The target is an ASCH domain-containing protein from Zobellia: MKHLILITFLVLSSCKGETKAEQELAINPSVQEMWERFTTSYPEFKEEEQPESWFFHDNEEDANRLAELVVQGKKQAGSGLYSWYKEAKANLPSVGTKHIITDFDGTARAIIETKKVDTIPFNQISEAYAALDMGTTNEALQKWKKAHWDFFTSTMKESEKQATEDMLVVCEYFETLWP

The starting binder is a nanobody: QVQLVESGGGLVQPGGSLRLSCAASGFTFLLTRRLAMGWFRQAPGQGLEAVAAIDVPRGRTYYADSVKGRFTISRDNSKNTLYLQMNSLRAEDTAVYYCAARSPGGYPLFASKYYWGQGTLVTVSS

Computed backbone of the complex, before any changes:
Amino acid sequence: MKHLILITFLVLSSCKGETKAEQELAINPSVQEMWERFTTSYPEFKEEEQPESWFFHDNEEDANRLAELVVQGKKQAGSGLYSWYKEAKANLPSVGTKHIITDFDGTARAIIETKKVDTIPFNQISEAYAALDMGTTNEALQKWKKAHWDFFTSTMKESEKQATEDMLVVCEYFETLWP
Amino acid sequence: QVQLVESGGGLVQPGGSLRLSCAASGFTFLLTRRLAMGWFRQAPGQGLEAVAAIDVPRGRTYYADSVKGRFTISRDNSKNTLYLQMNSLRAEDTAVYYCAARSPGGYPLFASKYYWGQGTLVTVSS
């Protein structure tokens, strides 16, 4: 509780030429501002806590491109390894949960809501799901498999784990609510 | 989930030294290349002041002018611990010191958000 007050004072300090240290840790206000606009337009959500936010992938070009596809309503799913959830001792995504999608630099782009969650072996991912995740119908499954195999294996380099064709993928379906 | 726990505060005489530690736990540090960490302080009756920060991937450091040359921020990646070495302490350094971290965010498990410790008190007095 006291820390929320400290964050508020930090934001106010940013208006007076704060130090570089303050700027590195300053809260990007676009996520809060987007949530305020959304809940002003849809007051039924005013009592909900501001959602957590993320960007997709691990680099600026891909994160920004994927965020734009979400804004356009073309990307309607995201994929992660089931083993990531187990290792983190985290719950799988819950239907009805909102999130804010950002660019790589943390600038808010969209509000989404989780609509469905499946756990599917990598080699059983459908063309239809891949199209939702990739935001395209053009060779979606082929592109999905290459992109996700490369990405998932890159996260395994620091462990003794190896990717397998039957590794479980958490398939999170969502809809863009805003804009 | 990331947790930040400060230690090392206490009472020290002017001109003395203290080393603050901030133990971080959670796997955000293992999966992101853009984590920033730092120290903030709040003296009695004053607003929050940024003291020092470090860009974890590149190790670049930043200091408030009031502490340059006296304080050193560092991080031990193997222990996921952030340090603040405070030398030549003065009465005006008396404050509660907070460790903070900014996660850049990464789908699906690493929300873009700020984490704060509970604070550790440093008192510089004769």

Numbering is sequential along each chain, not by an antibody scheme. At the start, the binder's CDR3 lies along target E52 to F56 and reaches target W84 and Y85. CDR2, the framework and the end of CDR3 meet target K20 to I27, while CDR1 touches target F104. Every structure and every gain or loss described here is computed, not measured.

## Round 1: F27Y, P108W, A111L

With F27Y in CDR1 and P108W and A111L in CDR3, predicted binding is reduced. Binder P108 originally rests on target W84 and Y85, and A111 on target E52, while F27 has no stable partner. The variant cannot be placed reliably, so crowding by the larger CDR3 side chains is only a possibility.

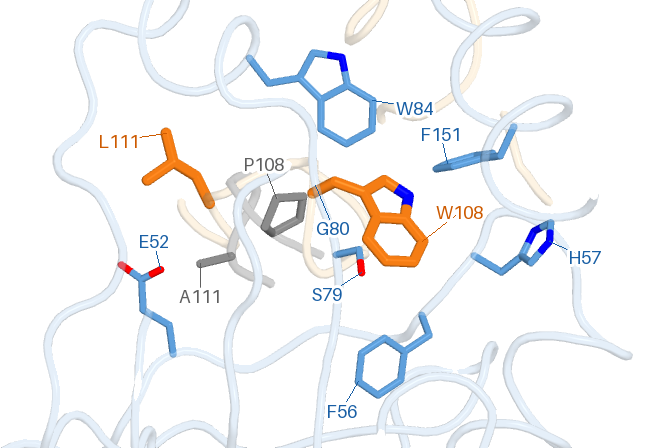
P108W and A111L near target E52 and W84, with old side chains gray, new ones orange and target residues blue. Each close-up shows one of several predicted models, with close polar atoms joined by dashes; the text counts only contacts that most of the models share.

## Round 2: D55N, R60D

The CDR2 changes D55N and R60D improve predicted binding and enter the working design. Binder N55 hydrogen-bonds to target E24, where D55 had no lasting contact, and binder R58 gains a salt bridge to the same glutamate. Removing a negative charge there plausibly relieves repulsion. Position 60 stays unengaged, though its contribution cannot be separated.

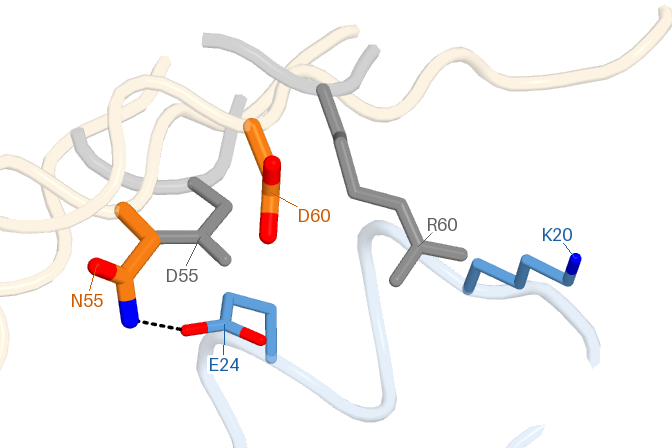
D55N and R60D with target K20 and E24.

## Round 3: R33T, G106E, Y107V

Combining R33T in CDR1 with G106E and Y107V in CDR3 greatly reduces predicted binding. Binder R33 and G106 only graze the target, but Y107 lies against target W54, F56, G78 and S79 and hydrogen-bonds to F55, G78 and E172. Valine lacks its ring and hydroxyl, a likely but unisolated reason that no dependable complex emerges.

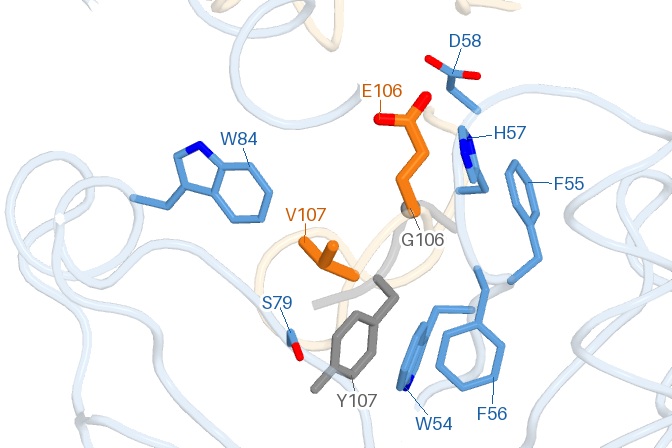
Y107V and G106E beside target W54, F55 and F56.

## Round 4: R102L, F110V

R102L and F110V, both in CDR3, sharply reduce predicted binding. Binder R102 lies along target L25 to I27 and hydrogen-bonds to the A26 backbone, whereas F110 merely brushes target S53 and W54. Leucine's side chain cannot supply that bond, which may be why the variant's placement is uncertain.

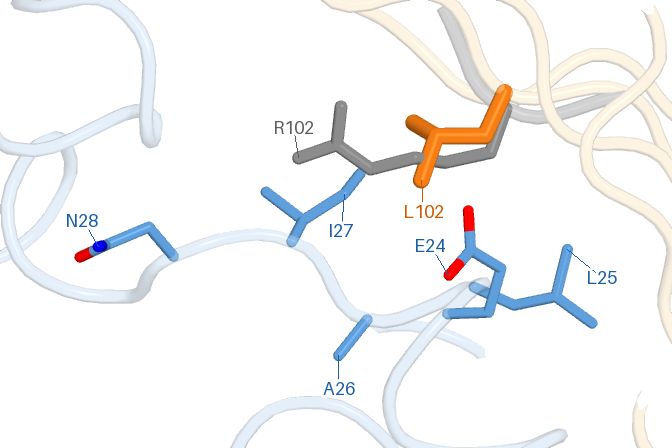
R102L, laid onto the earlier design's pose, with target E24 to N28.

## Round 5: L109V

On its own, L109V in CDR3 leaves predicted binding greatly reduced. Binder L109 sits against target W84 and Y85, and the variant has no reliable pose. Valine is still hydrophobic, but it is shorter and branches nearer the backbone, so it probably fits these rings less well.

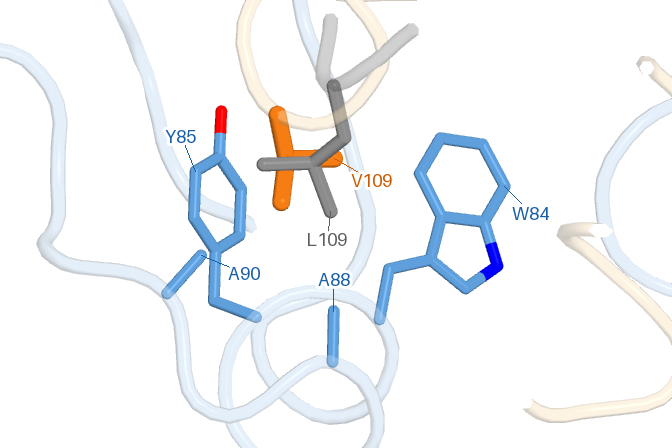
L109V near target W84 and Y85.

## Round 6: R33I, P104R, S112D

R33I in CDR1, with P104R and S112D in CDR3, improves predicted binding, and all are kept. Binder P104 touched target F55; in the shifted pose, R104 hydrogen-bonds to the backbone of target F104 and lies against acidic D105, a suitable neighbor for arginine. Binder D112 retains the backbone bond to target S53, and I33 has no stable contact. Other contacts turn over too, so the credit stays with the set.

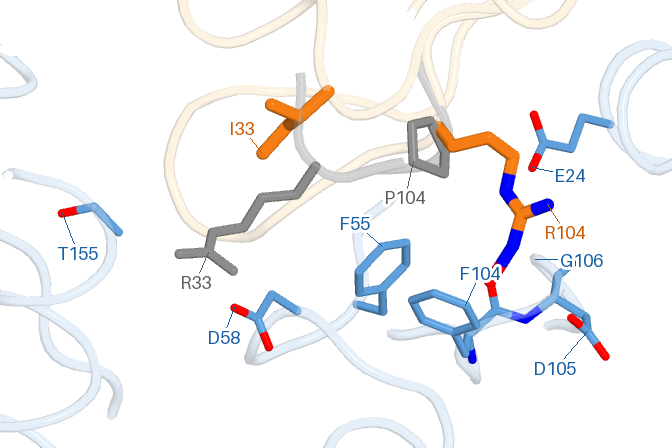
P104R and R33I with target F55, D58, F104 and D105.

## Round 7: L30R, A36L, F110G

After L30R and A36L in CDR1 and F110G in CDR3, predicted binding is improved, and this becomes the working design. Unlike the unengaged leucine, binder R30 forms a salt bridge with target E87 and a hydrogen bond to the target T155 backbone. Binder L36 keeps target L25 but leaves E24, and position 110 remains marginal. The pose moves, bringing binder G26 and T28 onto target A88, so a better anchored CDR1 may explain the gain.

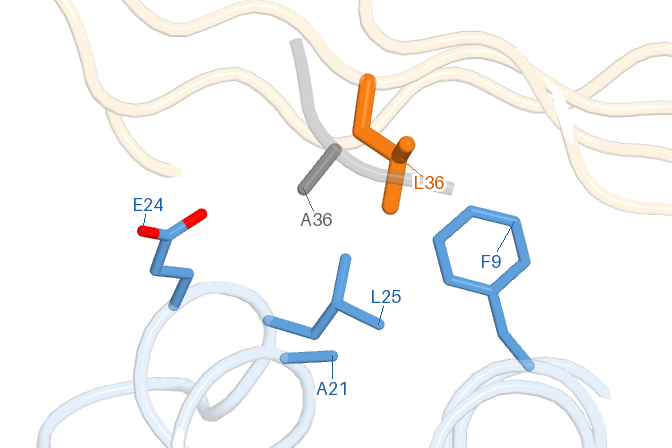
A36L beside target E24 and L25.

## Round 8: R102K, G110P

The CDR3 pair R102K and G110P strongly reduces predicted binding. Binder R102 hydrogen-bonds to the backbone of target L25 and A26; lysine keeps the charge but lacks arginine's broad set of donors. Proline may also constrain the loop where G110 skims target S53 and W54. Without a trustworthy pose, either change could be responsible.

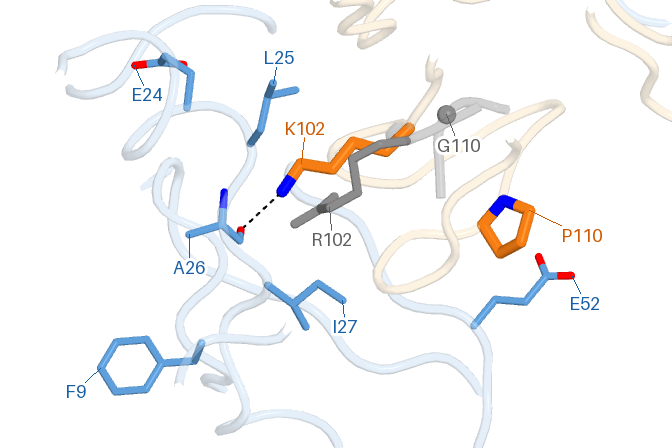
R102K and G110P with target L25, A26 and E52.

## Round 9: Y62Q, L109I, Y115N

With Y62Q in CDR2 and L109I and Y115N in CDR3, predicted binding is greatly reduced. Binder Y62 leans on target K16, L109 on target W84 and Y85, and Y115 lightly on target E52. The new contacts are unresolved. Isoleucine branches near the backbone as valine does, echoing round 5, but the lost tyrosines may matter too.

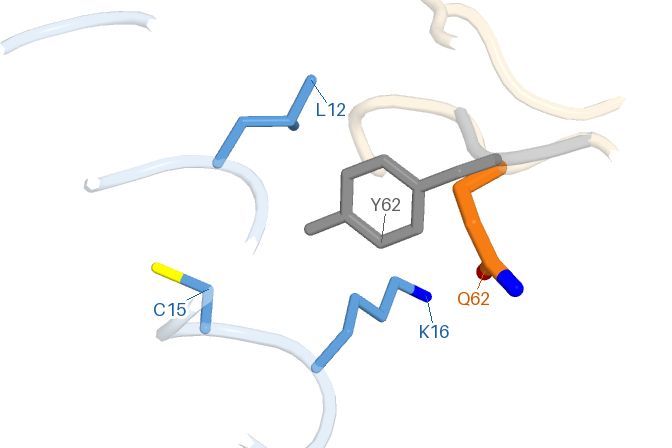
Y62Q, laid onto the earlier design's pose, near target L12, C15 and K16.

## Round 10: R34I, L35R, L36V

The adjacent CDR1 changes R34I, L35R and L36V reduce predicted binding. Binder I34 loses target F55 and F104, while the previously idle position 35 takes over F104 and forms salt bridges with target E24 and D105. Binder V36 trades target L25 for E24. As the pose shifts, CDR1 loses contacts with target E87 and A88, which may outweigh the new charge pairs.

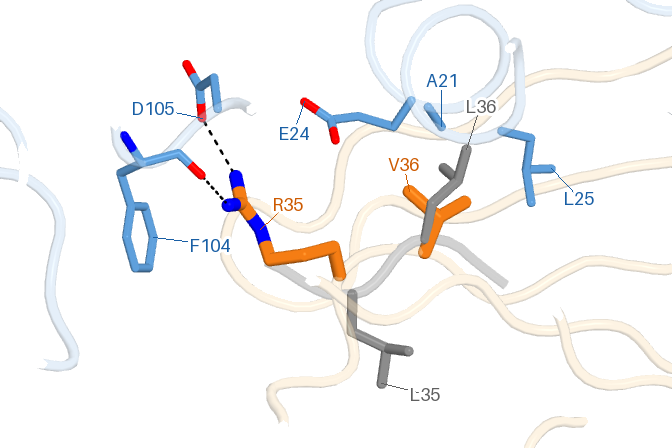
L36V and L35R with target E24, L25, F104 and D105, the old binder laid onto the new pose.

## Round 11: A111G

A111G in CDR3 reduces predicted binding. The alanine rests against target E52, whereas glycine only grazes target S53 and W54. The pose shifts and binder G105 loses its backbone bond to target F55, suggesting that even a methyl group helps position this loop.

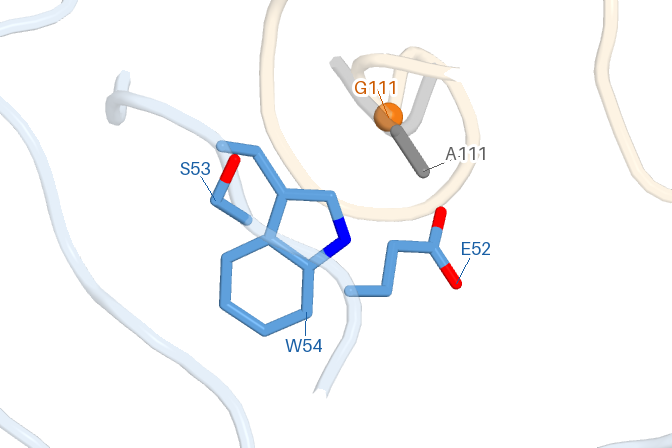
A111G beside target E52, S53 and W54.

## Round 12: Y62Q, G105M

Pairing Y62Q in CDR2 with G105M in CDR3 greatly reduces predicted binding. Binder Q62 gives up target K16, and M105 only brushes target W54 and F55, where glycine made a backbone bond to F55. That close approach may leave little room for a side chain, although Y62Q also featured in the round 9 loss.

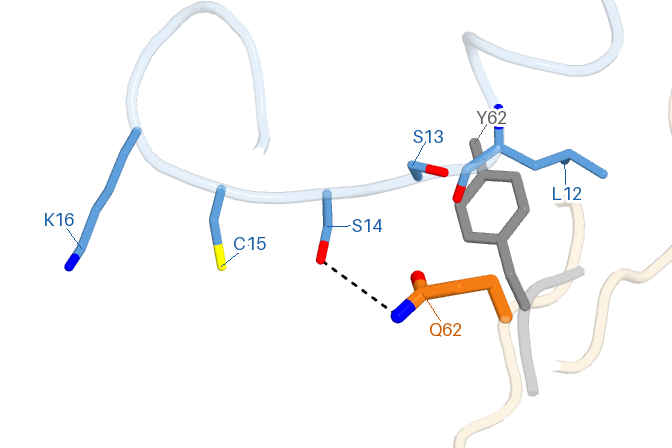
Y62Q alongside target L12 to K16.

## Round 13: L36F, G110P, K113E

L36F in CDR1, with G110P and K113E in CDR3, sharply reduces predicted binding. Binder K113 forms a salt bridge with target E52, which glutamate would be expected to repel. Phenylalanine also adds bulk against target L25, and proline again stiffens the loop near target S53. No dependable structure distinguishes these explanations.

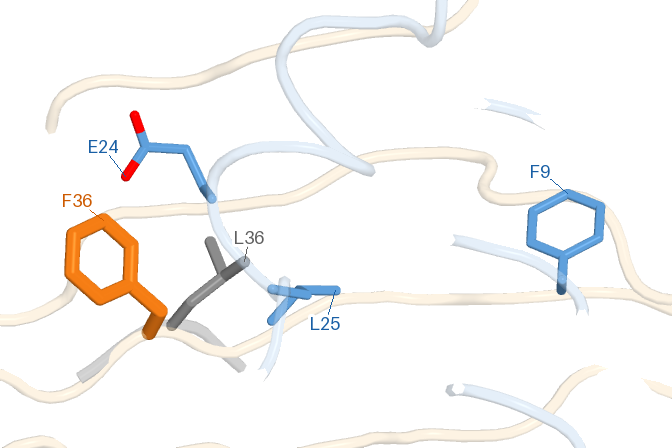
L36F near target F9, E24 and L25.

## Round 14: G38M

G38M in CDR1 improves predicted binding and is carried forward. Glycine has no stable target contact, and methionine only just reaches target L25. The gain belongs to this change, but so light a touch does not explain it.

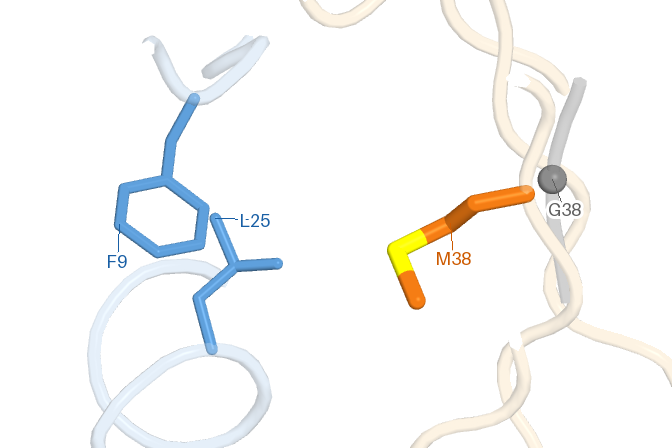
G38M with target F9 and L25.

## Round 15: R30Q, P108S, L109R

Under R30Q in CDR1 and P108S and L109R in CDR3, predicted binding is greatly reduced. Neutral glutamine cannot keep binder R30's salt bridge to target E87. Binder P108 and L109 now only skim target S53, though they may still shape the loop. The variant cannot be placed with confidence, and the cause stays open.

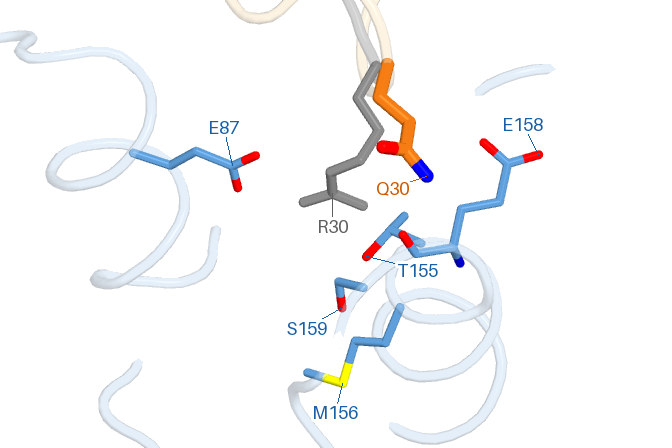
R30Q, laid onto the earlier design's pose, near target E87 and T155.

## Round 16: R102I

R102I in CDR3 is enough to reduce predicted binding greatly. Arginine hydrogen-bonds to the backbone of target E24 and A26 and touches I27; isoleucine simply rests on target L25. In the altered pose, binder Y107 gains contacts while CDR1 loses some at target E87 and A88. With rounds 4 and 8, this suggests that arginine's hydrogen bonds help set the binder's orientation.

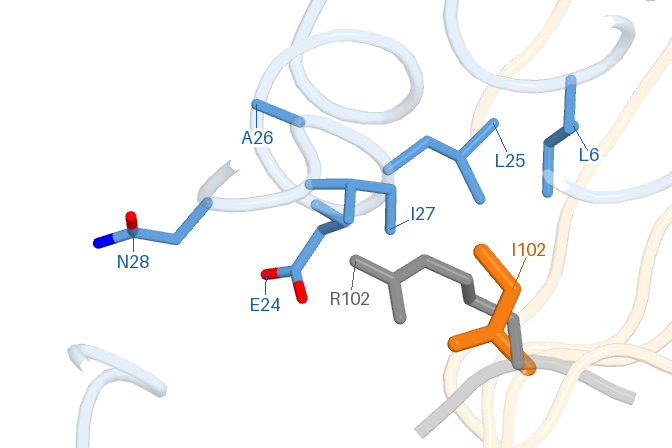
R102I beside target E24 to N28.

## Round 17: L31I, R34L, Y107R

Together, L31I and R34L in CDR1 and Y107R in CDR3 strongly reduce predicted binding. Binder L31 contacts target W84 and T155, R34 bonds to the target F104 backbone, and Y107 meets target W54 and hydrogen-bonds to Y85. Each change disturbs an engaged residue, and no reliable pose shows which matters most.

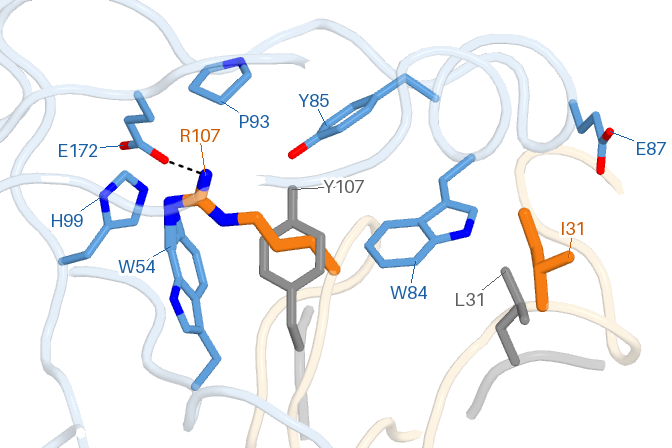
Y107R and L31I among target W54, W84 and Y85.

## Round 18: I33L, Y114V

With I33L in CDR1 and Y114V in CDR3, predicted binding is reduced. Binder L33 keeps isoleucine's contacts with target F55 and D58. Binder V114 loses both the tyrosine's hydrogen bond to the target L25 backbone and its contact with I27, making it the likelier cause.

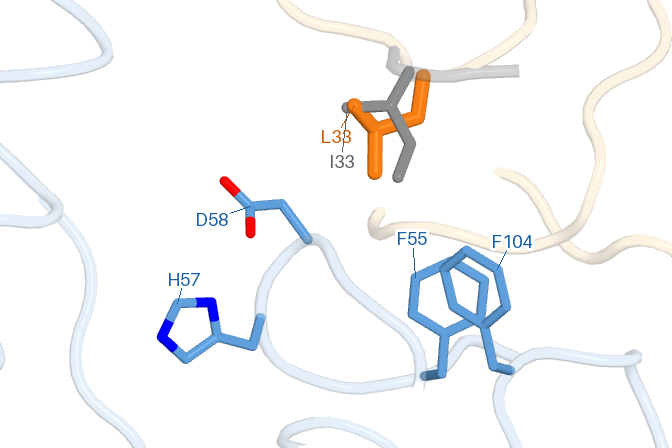
I33L near target F55 and D58.

## The resulting design

The best design is the working design from round 14: QVQLVESGGGLVQPGGSLRLSCAASGFTFRLTIRLLMMWFRQAPGQGLEAVAAINVPRGDTYYADSVKGRFTISRDNSKNTLYLQMNSLRAEDTAVYYCAARSRGGYPLGADKYYWGQGTLVTVSS

It carries L30R, R33I, A36L, G38M, D55N, R60D, P104R, F110G and S112D. Its predicted binding is greatly improved over the start, and its interface is modelled with confidence.

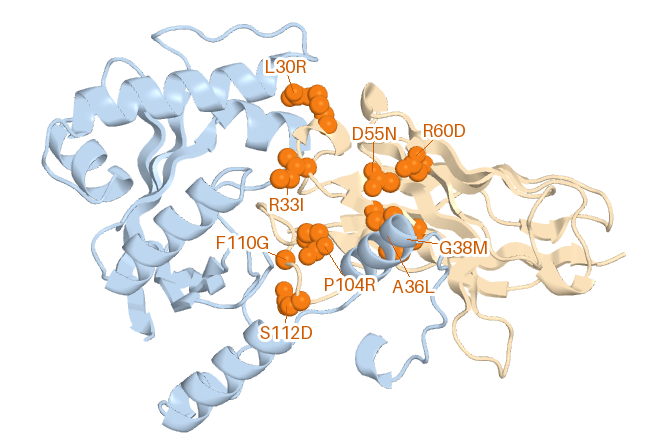
The whole final complex, with the target pale blue, the binder pale orange and side chains that differ from the start as orange spheres.

## What the predictions favor

The predictions favor a CDR3 that hydrogen-bonds to the target's backbone. Binder R102, facing target E24 to I27, is the clearest case, with Y114 alongside it. Glycines at binder 105 and 110 pair with the backbone of target F55 and S53, aromatic Y107 meets target W54 and Y85, and positive K113 complements target E52. Single changes support R102, L109, A111 and M38; the other preferences are inferred from combined changes.

In CDR1, the favored pattern is arginine at 30 toward target E87, arginine at 34 toward the target F104 backbone, and hydrophobic side chains at 31 and 33 against target W84 and F55. The models argue against aliphatic replacements for binder R102, Y107 or Y114, valine at 109 and glycine at 111. Less certainly, they disfavor bulk at 105, proline at 110, an acid at 113, glutamine at 62, and new contacts that cost CDR1 its hold on target E87 and A88.